Q: How does a binder grip a site where exposed aromatic rings and aliphatic side chains lie among charged groups that are costly to pull out of water?

A: That is the problem posed by the glutaredoxin domain of rice monothiol glutaredoxin-S11. The structures and binding outcomes discussed here all come from computational prediction, not measurement.

Q: The target sequence is: KERLESLVNFSTVMAFIKGTPEEPKCGFSGKLVHILKQEKIPFSSFDILTDDEVRQGLKLLSNWPSYPQLYINGELVGGSDIVMEMHKSGELKKVLSEKGIVA

The starting binder is this nanobody: EVQLVESGGGVVQPGGSLRLSCAASGFTISTYVMYWYRQAAGIERELIASITSSGDTDYVDSVKGRFTISRDNSENTMYLQMNSLRAEDTGLYYCAAASRSRGVISSYWGQGTLVTVSS

Numbering each chain sequentially, without an antibody scheme, how do they meet?

A: The binder's CDR1 lies against target Trp64, Asp81 and Glu85, while CDR2 reaches Phe28, Lys31, Glu85 and Lys88. CDR3 covers target Trp64, Leu76, Val77, Ile82 and Met86, and the framework adds contacts of its own. Each mutant is compared with its parent, the best design so far.

Q: Changing binder Asp56 to Trp and Arg100 to Trp leaves binding about equal. True or false?

A: False; predicted binding is far worse, so the parent stays. In CDR2, Trp56 rests against target Lys88 where Asp56 makes a salt bridge. In CDR3, Trp100 reaches target Trp64 and Gly78 but gives up Met86 and the hydrogen bond to the Val77 backbone. The rings may be poor compensation for those polar bonds, though neither change is isolated.

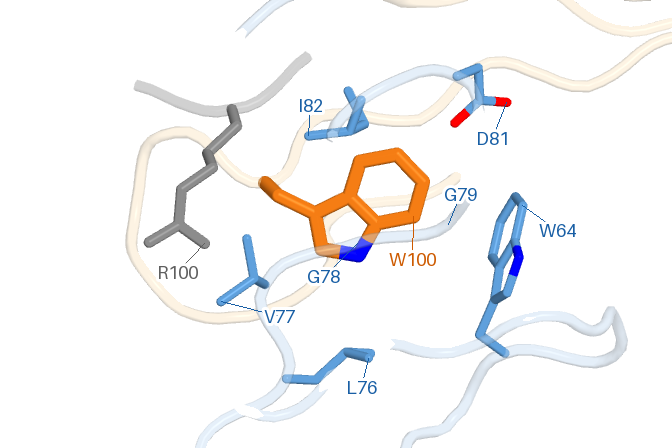
Arg100 to Trp, with the old side chain gray, the new one orange and target residues including Trp64, Val77 and Ile82 blue. Only one of the repeated predictions is pictured each time, with dashes for its possible hydrogen bonds; a bond that most other predictions lack is treated as absent in the text.

Q: I'm worried that Asp58 to Asn might wreck binding. Should I be?

A: No, it is predicted to enhance binding, and this mutant becomes the parent. The CDR2 residue stays against target Phe28 but loses its contact and salt bridge with Lys31, while binder Val60 joins in on Phe28. A neutral amide may be easier than a carboxylate to bury beside that ring.

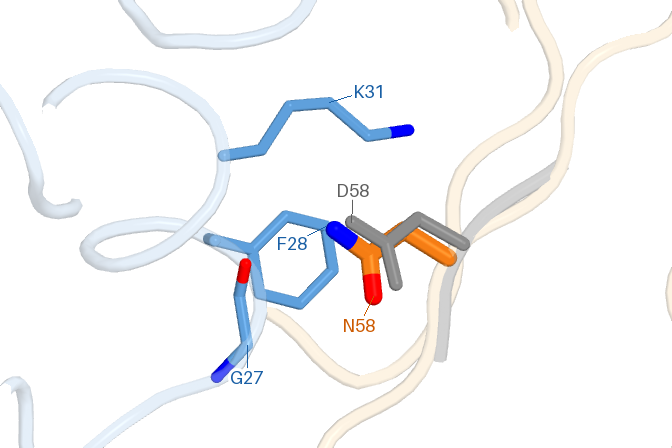
Asp58 to Asn, with target Gly27, Phe28 and Lys31.

Q: Would Ser54 to Tyr together with Ile105 to Phe be worth keeping?

A: No, modelled binding declines. Tyr54 in CDR2 trades a hydrogen bond to target Lys88 for packing against Glu85 and Lys88. Phe105 in CDR3 leaves target Leu76 for Trp64, Gly78 and Ile82. The lost interactions may matter more than the added ones, but either change could be responsible.

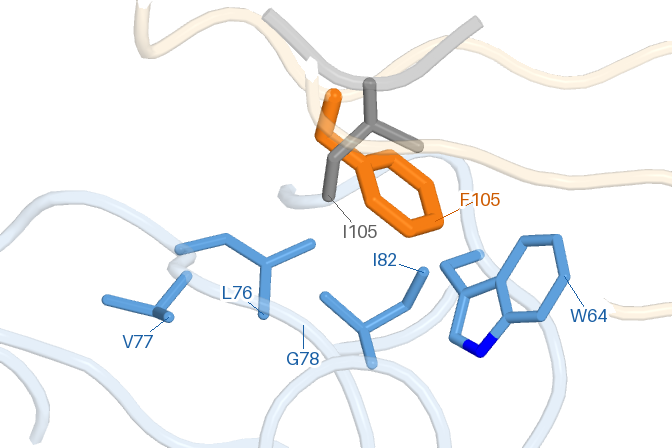
Ile105 to Phe, with target Trp64, Leu76, Gly78 and Ile82.

Q: Relative to the parent, would Val33 to Tyr be expected to raise or lower binding?

A: Lower it, by a large predicted margin, so valine stays. Both CDR1 side chains touch target Asp81 and Glu85, and tyrosine adds Ile82. Nearby hydrogen bonds rearrange: binder Ser50 and Ser53 lose theirs to those two acids, while Tyr35 and Thr52 gain them. The larger ring probably disturbs a close fit against the helix.

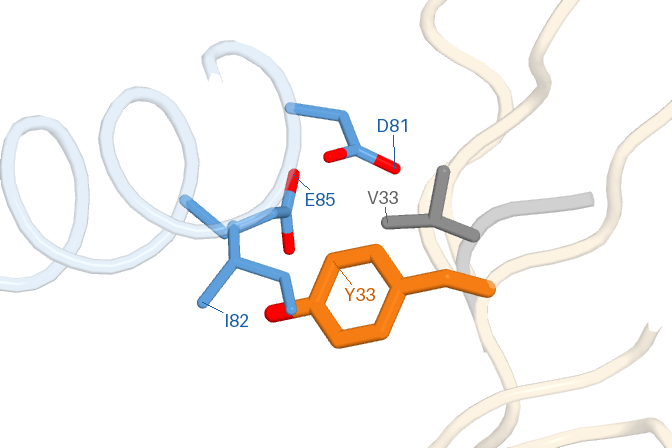
Val33 to Tyr, with target Asp81, Ile82 and Glu85.

Q: What would you anticipate from Ser53 to Tyr?

A: Essentially no change in predicted binding, and the parent stands. This CDR2 serine hydrogen-bonds to target Glu85 through both backbone and side chain, whereas tyrosine simply leans on it. Binder Thr52 and Ser54 pick up hydrogen bonds to Glu85, which may compensate.

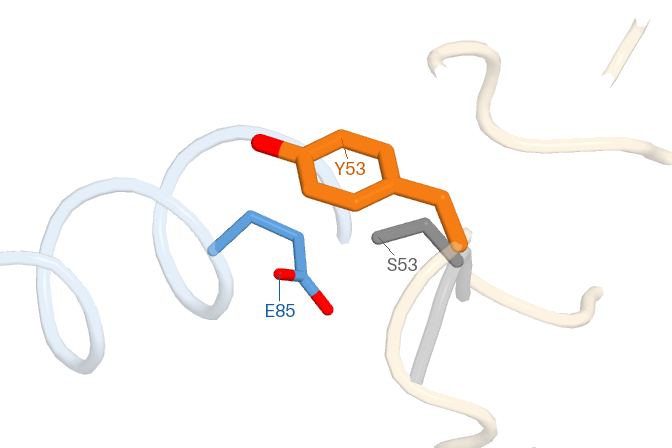
Ser53 to Tyr, with target Glu85.

Q: Does the mutant with binder Asp56 changed to Gln lose affinity?

A: No, computed affinity is about the same, though the change is not carried forward. The salt bridge to target Lys88 gives way to packing against Met84 and Lys88, which suggests that this position can do without its charge.

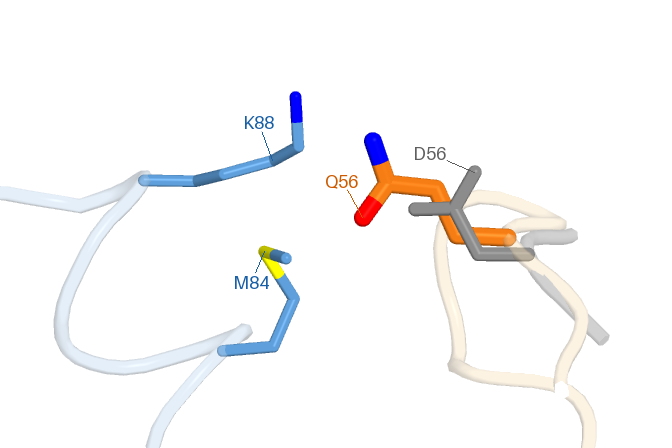
Asp56 to Gln, with target Met84 and Lys88.

Q: The Ser107 to Phe mutant and the parent bind about equally. True or false?

A: False; the mutant is predicted to bind better and becomes the parent. In CDR3, serine only grazes target Trp64, while phenylalanine settles against both Trp64 and Pro65. Covering that nonpolar patch seems to outweigh binder Tyr35 losing touch with Trp64.

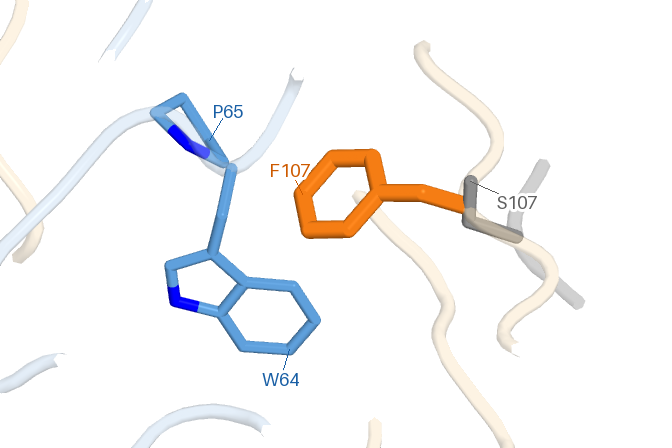
Ser107 to Phe, with target Trp64 and Pro65.

Q: Should I worry that Val33 to Thr with Phe107 to Ser might spoil binding?

A: Yes, binding is predicted to worsen greatly, and neither is kept. Ser107 has no lasting hold on target Trp64 or Pro65, and Thr33 keeps target Asp81 but loses Glu85. Uncovering the nonpolar patch probably explains part of the drop; the threonine's share cannot be separated.

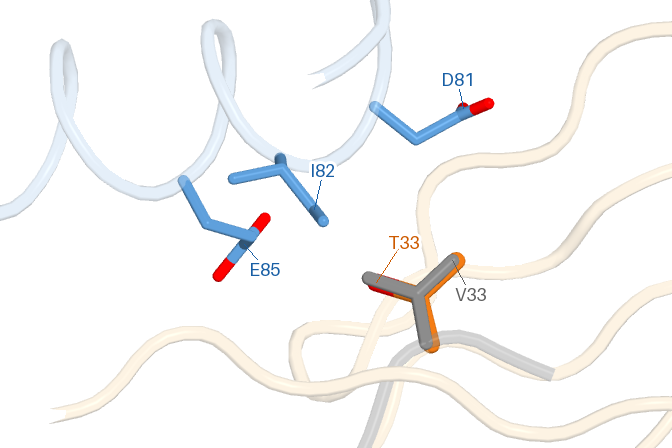
Val33 to Thr, with target Asp81, Ile82 and Glu85.

Q: If Ser54 to Tyr and Arg100 to Leu were adopted, would they be worth keeping?

A: No, predicted binding declines. Tyr54 again replaces the hydrogen bond to target Lys88 with packing. Leu100 retains only target Ile82, whereas arginine also touches Val77 and Met86 and hydrogen-bonds to the backbone of Leu76 and Val77. Leucine lacks that reach and those donors, a plausible cost, although Tyr54 could also contribute.

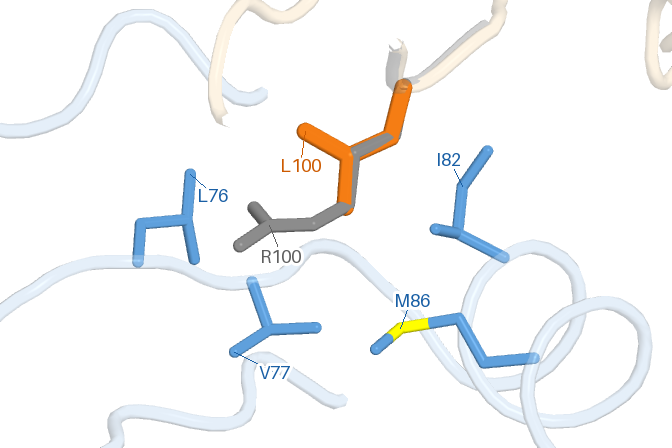
Arg100 to Leu, with target Leu76, Val77, Ile82 and Met86.

Q: Would Arg102 to Gly raise or lower binding?

A: Neither; binding is expected to stay level, and the parent remains. This CDR3 position makes no persistent contact with the target as either residue, so there is apparently little to lose.

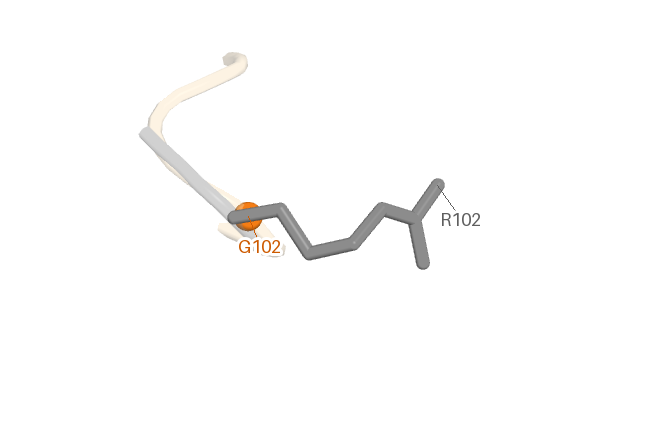
Arg102 to Gly, with no target residue near enough to be drawn.

Q: What outcome would you anticipate from Ser99 to Arg plus Ser101 to Arg?

A: A predicted improvement, and both enter the parent. Before and after, CDR3 position 99 merely brushes target Ile82, and position 101 has no stable partner on the target. The contacts do not explain the gain, and neither arginine can be credited alone.

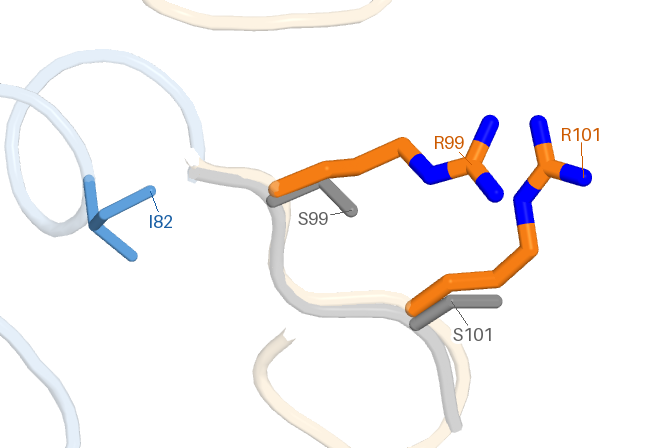
Ser99 to Arg and Ser101 to Arg, with target Ile82.

Q: Does the Asn58 to Asp mutant lose affinity?

A: Yes, computed affinity falls, so asparagine stays. Aspartate restores the salt bridge to target Lys31 and still touches Phe28, but lacks the hydrogen bond that Asn58 makes to the target's Gly27 backbone in this parent. Binder Ser50 also loses hold of target Phe28 and Asp81. The swap in either direction thus favors the amide.

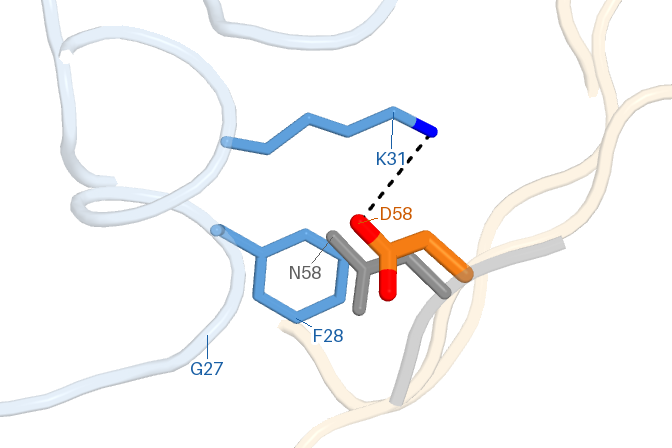
Asn58 to Asp, with target Gly27, Phe28 and Lys31.

Q: The Phe107 to Met mutant binds about as well as the parent. True or false?

A: True, according to the prediction, and the parent keeps phenylalanine. Methionine covers the same target residues, Trp64 and Pro65, and binder Tyr35 regains contact with Trp64. Nonpolar bulk seems to matter here more than an aromatic ring.

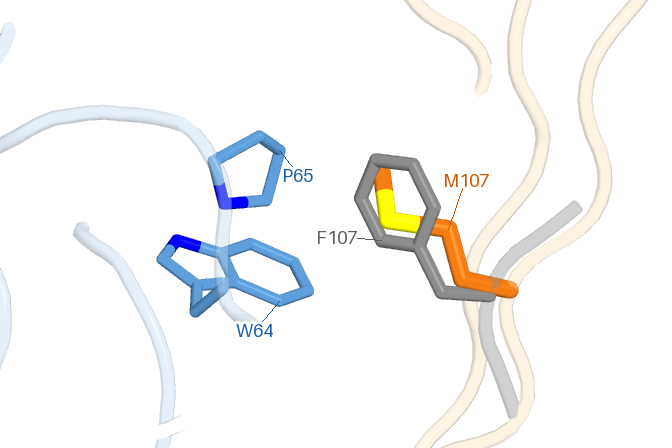
Phe107 to Met, with target Trp64 and Pro65.

Q: I'm worried that Ser54 to Gly with Asn58 to Asp might hurt binding. Should I be?

A: Yes, binding is predicted to worsen, and the parent is retained. Gly54 loses the hydrogen bond to target Lys88 and only skims Glu85, while binder Asp56 loses its salt bridge to Lys88. Asp58 again exchanges the bond to target Gly27 for a bridge to Lys31. That change is unfavorable alone, so the glycine's effect is uncertain.

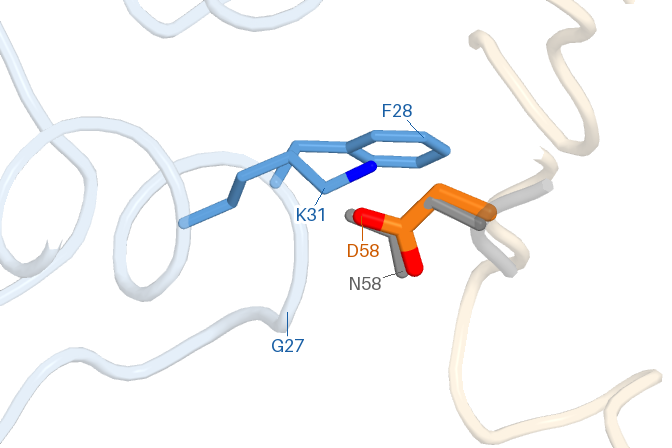
Asn58 to Asp in the double mutant, with target Gly27, Phe28 and Lys31.

Q: Which design ranks highest overall?

A: The one carrying Asp58 to Asn, Ser99 to Arg, Ser101 to Arg and Ser107 to Phe. It is predicted to bind far better than the start, and its interface is modelled with confidence.

Its sequence is: EVQLVESGGGVVQPGGSLRLSCAASGFTISTYVMYWYRQAAGIERELIASITSSGDTNYVDSVKGRFTISRDNSENTMYLQMNSLRAEDTGLYYCAAARRRRGVISFYWGQGTLVTVSS

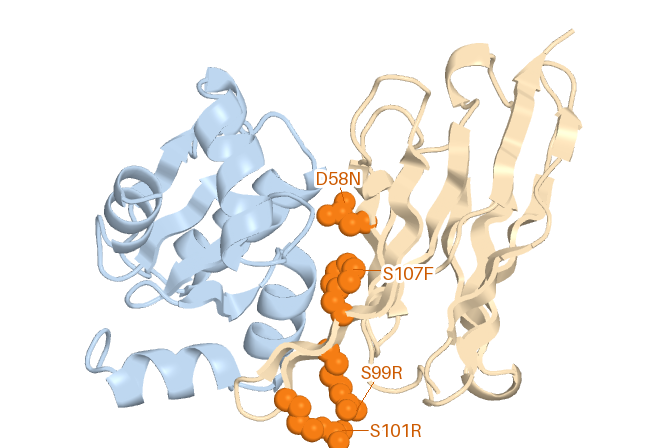
The final complex, with the target pale blue, the binder pale orange and the side chains that differ from the start as orange spheres.

Q: What does this target want from a binder?

A: The predictions favor a sizeable nonpolar side chain, Phe or Met, at binder position 107 over target Trp64 and Pro65. They prefer Asn to Asp at binder position 58 beside target Phe28, even at the price of a salt bridge. They also favor binder Arg99 and Arg101 as a pair, for unclear reasons.

Around these, the modelled interface rests on the binder's compact Val33 against target Asp81 and Glu85, its CDR2 serines bonding to Asp81, Glu85 and Lys88, and its Arg100 reaching the Val77 backbone. Binder Ile105 touches target Trp64 and Leu76. Framework Tyr37, Glu44, Glu46, Leu47 and Trp109 also make contacts, though no mutant probes them.

There is predicted room in the binder for Tyr53, Gln56 or Gly102. The predictions argue against Tyr33 and Ser107 and, less certainly because the changes come in pairs, against replacing Ser54, Arg100 or Ile105.